# Mutating an antibody against a DUF1127 protein

The target is a small DUF1127 domain-containing protein from Paracoccaceae. The site covers several helical stretches and the loops between them, mixing charged and hydrophobic side chains.

Target sequence: MSKQIALTAPMAHEPALLRTLVDRFSARRARNKVYRETLAELRALSDRDLRDLGMSRASIHSVAWEAAAGAR

Starting antibody Fv, heavy and light chains: VH: EVKLEESGGGLVQPGGSMKLSCVASGFTFNKMLVNWVRQSPEKGLDWVAEILIFSYGSVTHYAESVKGRFTISRDDSKNSVYLQMNNLRPEDTGIYYCTPKYRNGEYWGQGTLVTVSA VL: DVVMTQTPLSLPVSLGDQASISCRSSQSLLDSDGENNLHWFLQKPGQSPKLLIYKASNRYSGVPERFSGSGSGTDFTLKISRVEAEDLGVYFCSQKSFNSTTFGGGTKLEIK

Predicted complex (target, then binder):
């Protein structure tokens, strides 16, 4: 099980595993911020403004989620 | 004064790569739908890709003919939109325009020529 | 895909003539606000396309009154009441819907 060394070898090389976990957490936080901020921007637009951008009020959560996924 | 400038075009062989730039002055791309549109004698005007730009994120869409090969992106620090083109084909030859749209306005730069030829 | 069909492909005129260009779409361009997402552009020789008419019938800033757009749904017309030399070039219609933009094939307005 040398391939499962990630579970045991990281115990011996704790800084590398911790960095990986911190990076994943930070990435999730950044995406969540993009989602919230984009959704706020979309909510401030009128229904007409949204249509001029090619979307509807019904789709703004999906669009904000899509924007968050693209922020990586 | 509003101005757009596309750059990065040139001659490239089939299978090659190229990156186009669109730089704006007098405005920022926030809350705009920015398109790349290309023009050739054979196909006329042909939509390529779009990016919808928000303060922290963006949404992108691509024509079927370029999906998987082209990537549209932004760099706010340079007030720029880019089009990365990979695995280029002769059919991709044309003048490429960056066309930001805002409400009832649509701006077009002067274009940058991309020639894909052996 | 929304297919845009323009006719004619070439329109020879004399200065002072009326000109009429047709654009048809494979799907209705009428939105829920009752506006048509159909736009007209002019590309003069050696220049980029420039917006003339937005939402089927609205003249863009600086566009002379001799240009008028009409139509709704799937059939649209651009008219030039008295053609001037500066009007020569290629005219395009376009549509924009959610994640879709398509263009007509163009109409070259040229002197007989």
């Amino acid at each position: 099980m040398s391939k499962q060394i990630a579970l045991t070898a990281p115990m011996a090389h704790e800084p590398a595993l911790l960095r990986t976990l911190v990076d994943r957490f930070s990435a999730r936080r950044a995406r969540n911020k993009v989602y919230r901020e984009t959704l706020a921007e979309l909510r401030a637009l009128s229904d007409r403004d949204l249509r001029d951008l090619g979307m509807s009020r019904a789709s703004i959560h999906s669009v904000a989620w899509e924007a968050a996924a693209g922020a990586r | 004064e509003v101005k757009l400038e596309e750059s990065g075009g040139g001659l490239v062989q089939p299978g090659g790569s190229m990156k186009l730039s669109c730089v704006a002055s007098g405005f920022t791309f926030n809350k705009m739908l920015v398109n790349w549109v290309r023009q050739s004698p054979e196909k006329g005007l042909d939509w390529v890709a779009e990016i919808l730009i928000f303060s922290y994120g963006s949404v992108t869409h691509y024509a079927e003919s370029v999906k998987g090969r082209f990537t549209i992106s932004r760099d706010d620090s340079k007030n720029s939109v880019y089009l990365q083109m990979n695995n280029l084909r002769p059919e991709d030859t044309g003048i490429y325009y960056c066309t930001p749209k805002y409400r009832n306005g649509e701006y077009w730069g002067q274009g940058t020529l991309v020639t894909v030829s052996a | 895909d929304v297919v845009m069909t323009q006719t004619p492909l070439s329109l020879p005129v004399s200065l002072g003539d009326q000109a009429s260009i047709s654009c048809r779409s494979s799907q209705s361009l009428l939105d829920s606000d009752g506006e048509n997402n159909l736009h007209w552009f002019l590309q003069k020789p050696g220049q980029s396309p420039k917006l003339l008419i937005y939402k089927a019938s609205n003249r863009y800033s600086g566009v002379p009154e001799r240009f008028s757009g009409s139509g709704s749904g799937t059939d649209f017309t651009l008219k030039i009441s008295r053609v001037e030399a500066e009007d020569l070039g290629v005219y395009f219609c376009s549509q924009k819907s959610f994640n879709s933009t398509t263009f007509g094939g163009g109409t070259k307005l040229e002197i007989k």

Numbering runs sequentially along each chain. Antibody residues are marked heavy or light, and the rest belong to the target. All structures and binding changes here are computed, not measured in the lab. Each trial is compared with the parent, the best design up to that point.

## The rim of the interface

Trial 1 is heavy K101R, and predicted binding stays about where it was. The lysine, in CDR-H3, has no steady contact, whereas arginine hydrogen bonds to the backbone of D52. An extra hydrogen bond need not bring a gain, perhaps because both partners must give up water to form it.

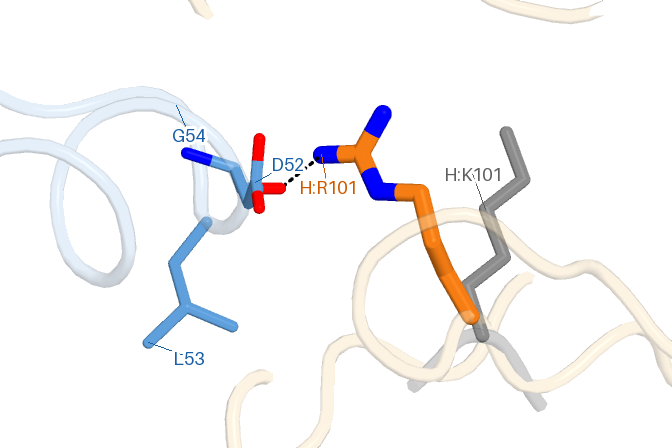
Heavy K101R near D52, L53 and G54, with the old side chain gray, the new one orange and target residues blue. Each close-up shows one of several predicted models, with close polar atoms joined by dashes; the description keeps to bonds found in a majority of the models.

Trial 2 pairs heavy S58F with light S32D. The predicted outcome is a large loss of affinity. In the parent, heavy S58 only grazes A67, and light S32 has no stable contact. The variant cannot be placed reliably, so the contacts do not reveal whether the added bulk, the added charge or both are responsible.

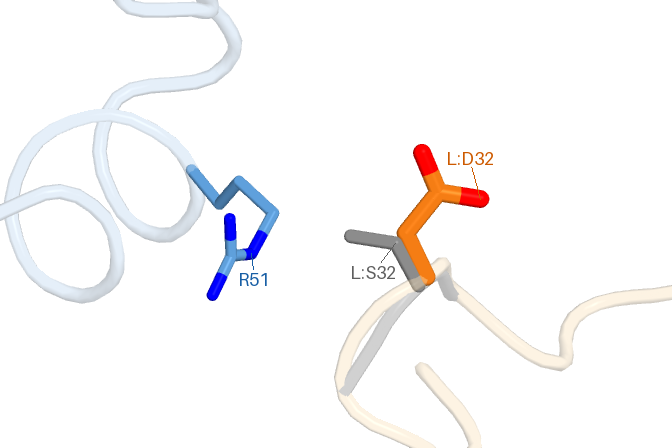
Light S32D near R51, with the variant overlaid on the parent's pose.

## CDR-H2 against the helices

In trial 3, heavy V59G appears in the model to compromise binding severely. Valine rests against E66 and A67, while the glycine variant has no dependable pose. Removing the side chain probably costs that packing and may also loosen the loop.

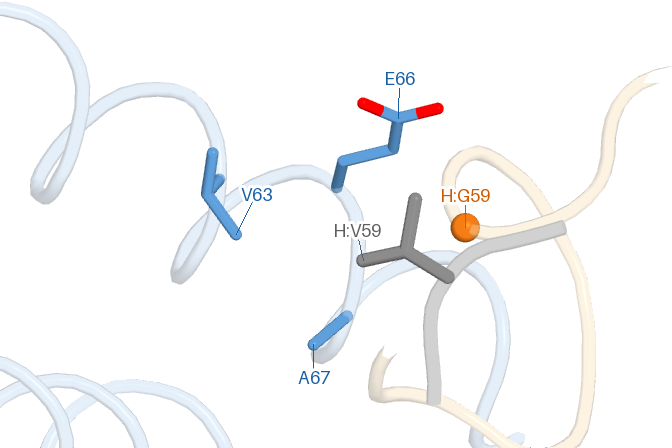
Heavy V59G near V63, E66 and A67, overlaid on the parent's pose.

Trial 4 makes heavy F54I, after which predicted affinity is greatly reduced. The phenylalanine ring lies against T38, E41 and L42, and with isoleucine no convincing pose emerges. Isoleucine is hydrophobic too, so the ring's size and flat shape seem to matter.

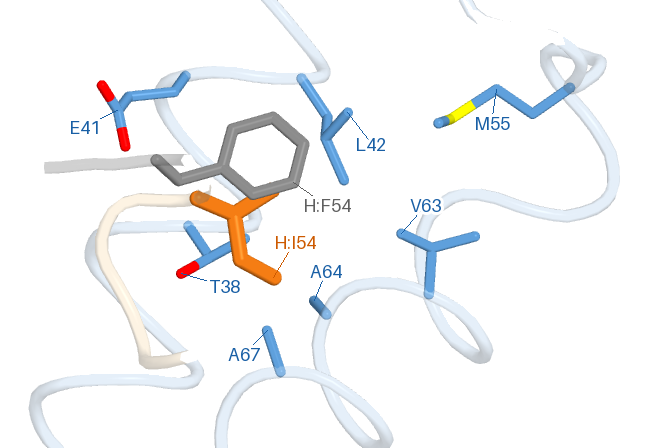
Heavy F54I near T38, E41, L42 and M55, overlaid on the parent's pose.

With heavy F54N in trial 5, predicted binding goes down sharply. The pose is again uncertain. Small, polar asparagine is unlikely to cover the surface that the ring covers, which fits the same need for a broad nonpolar side chain.

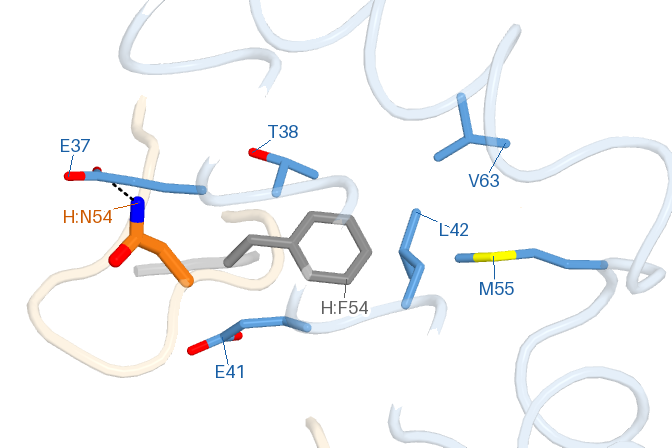
Heavy F54N near T38, E41 and L42.

## CDR-L3 and the target loop

Trial 6 is light F98Y, and the predicted outcome is a gain of affinity. Phenylalanine sits against G54 and M55. Tyrosine keeps those contacts, extends to V63 and E66, and hydrogen bonds to E66, while its backbone pairs with that of G54. Light D31 also gains a salt bridge with R51. The added hydroxyl plausibly anchors the ring at a polar edge without sacrificing packing. This variant becomes the parent.

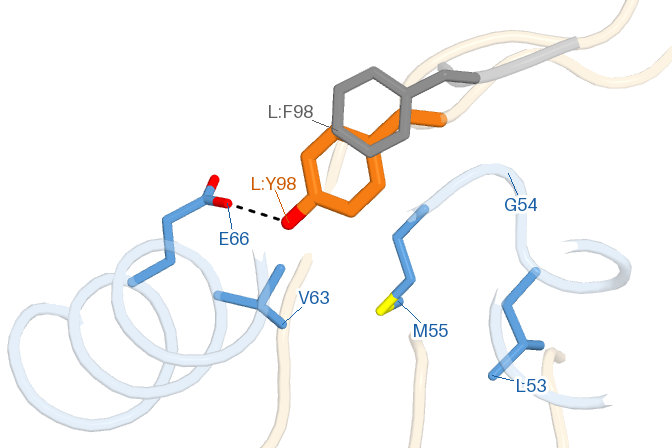
Light F98Y near G54, M55, V63 and E66.

In trial 7, light Y98I appears to compromise modelled binding. Isoleucine just brushes G54 and M55, losing both hydrogen bonds and the reach to V63 and E66. The light D31 salt bridge goes too. Heavy K31 gains a salt bridge with E41 and heavy F54 meets V63, but these apparently cannot make up for the tyrosine.

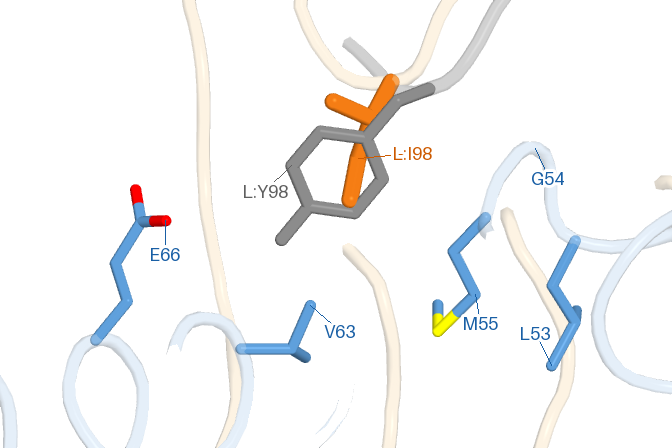
Light Y98I near G54, M55, V63 and E66.

## CDR-H2 and its neighboring loops

After heavy Y56T in trial 8, predicted affinity is essentially unchanged. Tyrosine lies along K33, V34 and E37, whereas threonine hydrogen bonds to E37. Light D31 loses its bridge to R51. This ring seems dispensable, so the parent stands.

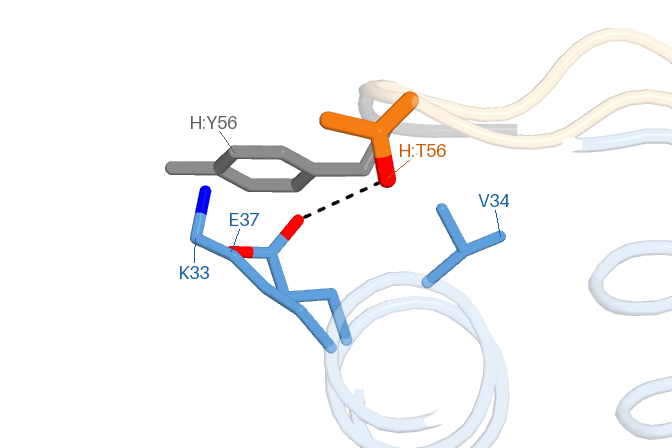
Heavy Y56T near K33, V34 and E37.

With heavy S55T in trial 9, predicted binding roughly stays put. Both residues hydrogen bond to E41 through backbone and side chain. Threonine preserves the hydroxyl, and its extra methyl seems to make little difference.

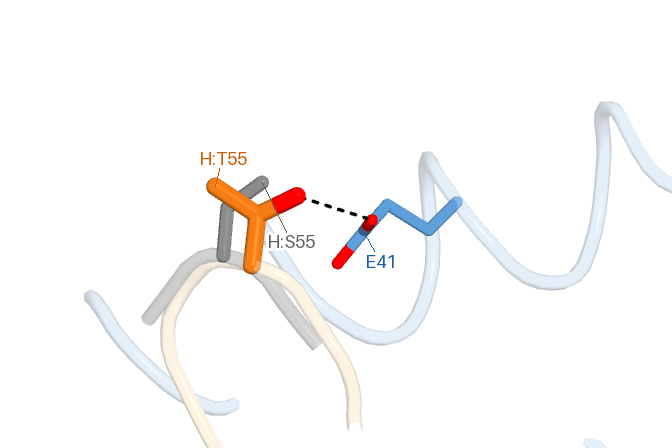
Heavy S55T beside E41.

Trial 10 combines heavy G57A and heavy Y102G. The prediction is a gain of affinity. Alanine keeps glycine's faint contact with V34 and T38 and also grazes A67. Heavy Y102 has no steady contact, but its replacement brushes D52, and heavy K101 now settles against D52. Meanwhile, light D31 and light E35 lose their salt bridges to R51 and R48, respectively, and light D33 stops packing against R51.

Alanine may steady CDR-H2, or removing the tyrosine may let CDR-H3 approach, but neither mutation is tested alone. Both are carried into the new parent.

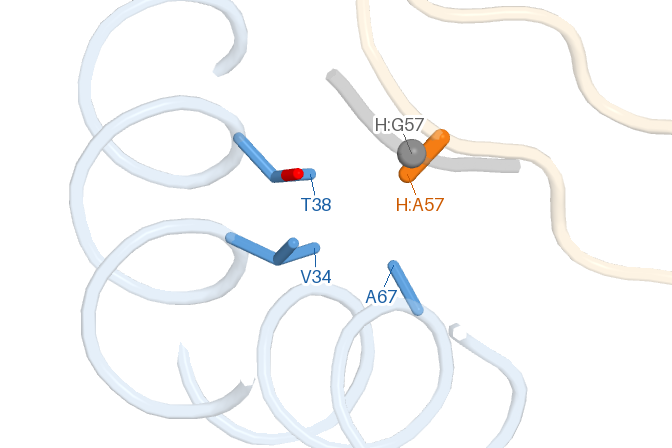
Heavy G57A near V34, T38 and A67.

In trial 11, heavy L52M with light Y98L appears to weaken modelled binding. Heavy position 52 shifts its contact from L53 to M55. Leucine at light 98 only skims G54, giving up tyrosine's packing and hydrogen bonds. That echoes the isoleucine result, although the methionine may contribute.

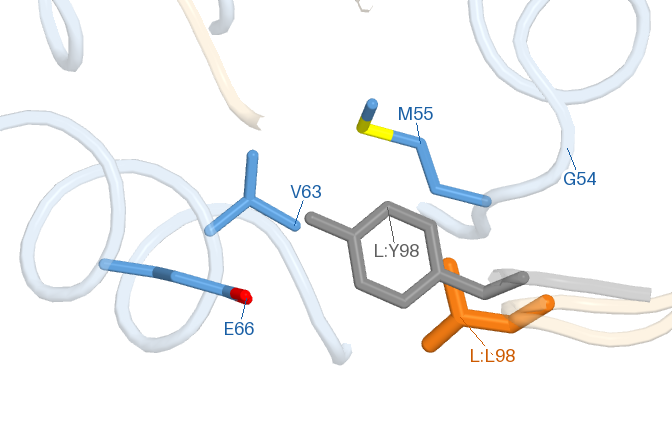
Light Y98L near G54, M55, V63 and E66.

After heavy Y56K in trial 12, predicted affinity is about the same. Tyrosine rests on E37, while lysine makes only glancing contact with E37 and E41. A positive charge near acidic residues does not guarantee a salt bridge, and the position again looks tolerant. Tyrosine stays.

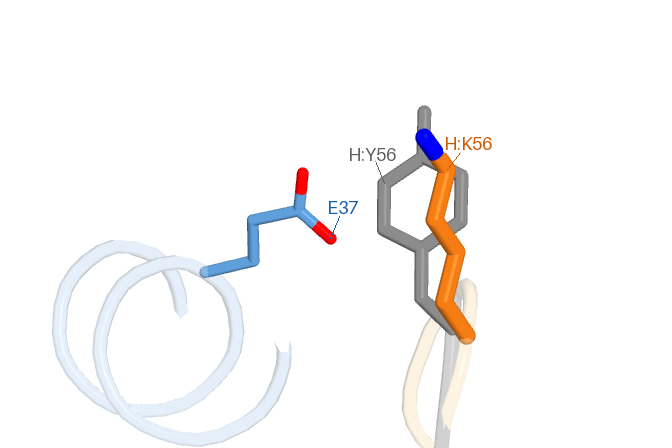
Heavy Y56K beside E37.

With heavy A57E and heavy G102T in trial 13, predicted binding goes down. Glutamate presses against V34 where alanine makes faint contact, and threonine, like glycine, only brushes D52. Heavy F54 loses contact with E41, heavy Y56 leaves E37, and light Y98 loses its backbone bond to G54. Heavy R103 also comes close to the like-charged R48. One or both larger side chains may be nudging the interface out of place.

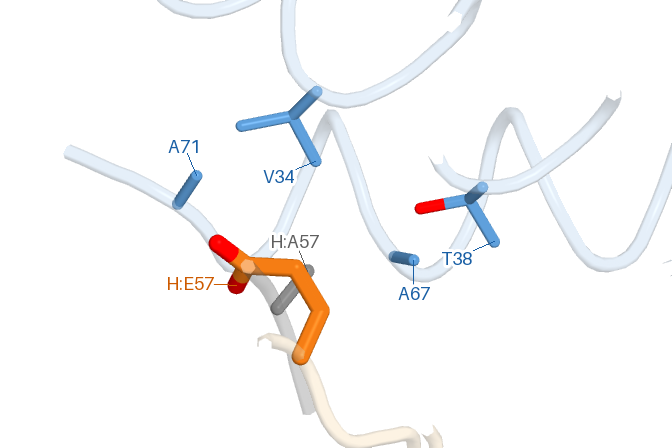
Heavy A57E near V34, T38, A67 and A71.

Trial 14 joins heavy L52F and heavy R103Y, and the predicted outcome is a loss of affinity. Phenylalanine, like methionine earlier, contacts M55 instead of L53. Arginine's slight contact with D49 and D52 disappears with tyrosine, and heavy K101 leaves D52. Salt bridges gained from light D31 to R51 and light K55 to D52 evidently do not compensate. The loss cannot be assigned to either mutation alone.

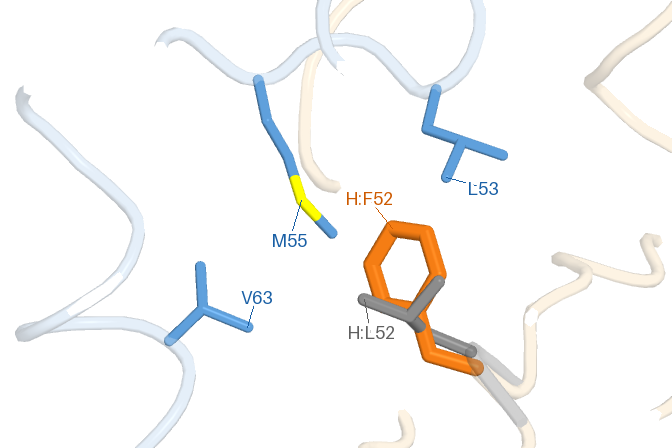
Heavy L52F near L53, M55 and V63.

In trial 15, heavy S55G with heavy G102Y appears to compromise modelled binding severely. Glycine loses both of serine's hydrogen bonds to E41, and the restored tyrosine has no steady contact, where glycine brushes D52. Heavy F54 gains L53 but loses E41, heavy Y56 leaves E37, and heavy K101 leaves D52. The missing hydroxyl is a plausible cause, but this trial also reverses part of an earlier gain's mutation pair.

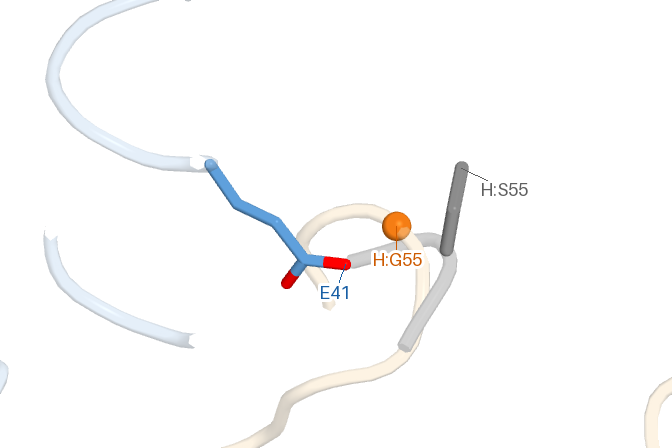
Heavy S55G beside E41, with the parent overlaid on the variant's pose.

## The whole interface

The best design is that of trial 10, carrying heavy G57A, heavy Y102G and light F98Y. It is predicted to bind far better than the starting antibody, with moderate confidence in the modelled interface.

Final sequences: VH: EVKLEESGGGLVQPGGSMKLSCVASGFTFNKMLVNWVRQSPEKGLDWVAEILIFSYASVTHYAESVKGRFTISRDDSKNSVYLQMNNLRPEDTGIYYCTPKGRNGEYWGQGTLVTVSA VL: DVVMTQTPLSLPVSLGDQASISCRSSQSLLDSDGENNLHWFLQKPGQSPKLLIYKASNRYSGVPERFSGSGSGTDFTLKISRVEAEDLGVYFCSQKSYNSTTFGGGTKLEIK

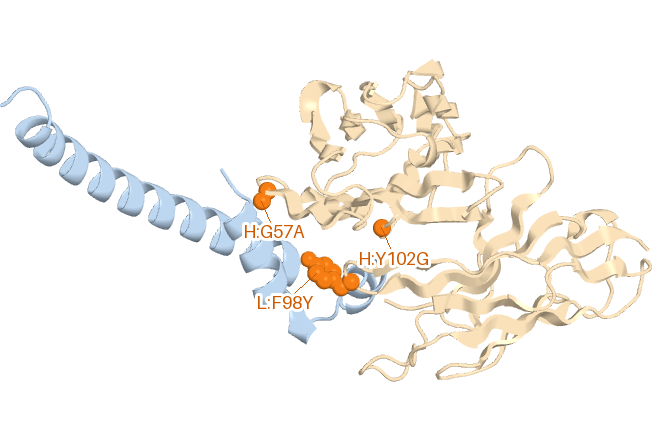
The final complex, with the target pale blue, the antibody pale orange and the mutated side chains as orange spheres.

The predictions favor an interface carried by heavy F54, heavy V59 and light Y98. Heavy 54 suits an aromatic ring against T38, E41 and L42, and heavy 59 a nonpolar side chain against E66 and A67. Light 98 does best with tyrosine, which both packs and hydrogen bonds.

With less certainty, they favor serine or threonine at heavy 55 for E41, leucine at heavy 52 for L53, and small residues at heavy 57 and 102. Heavy 56 tolerates varied chemistry. They argue against replacing either key ring with a smaller side chain, putting glycine at heavy 59, or relying on new salt bridges to offset lost packing.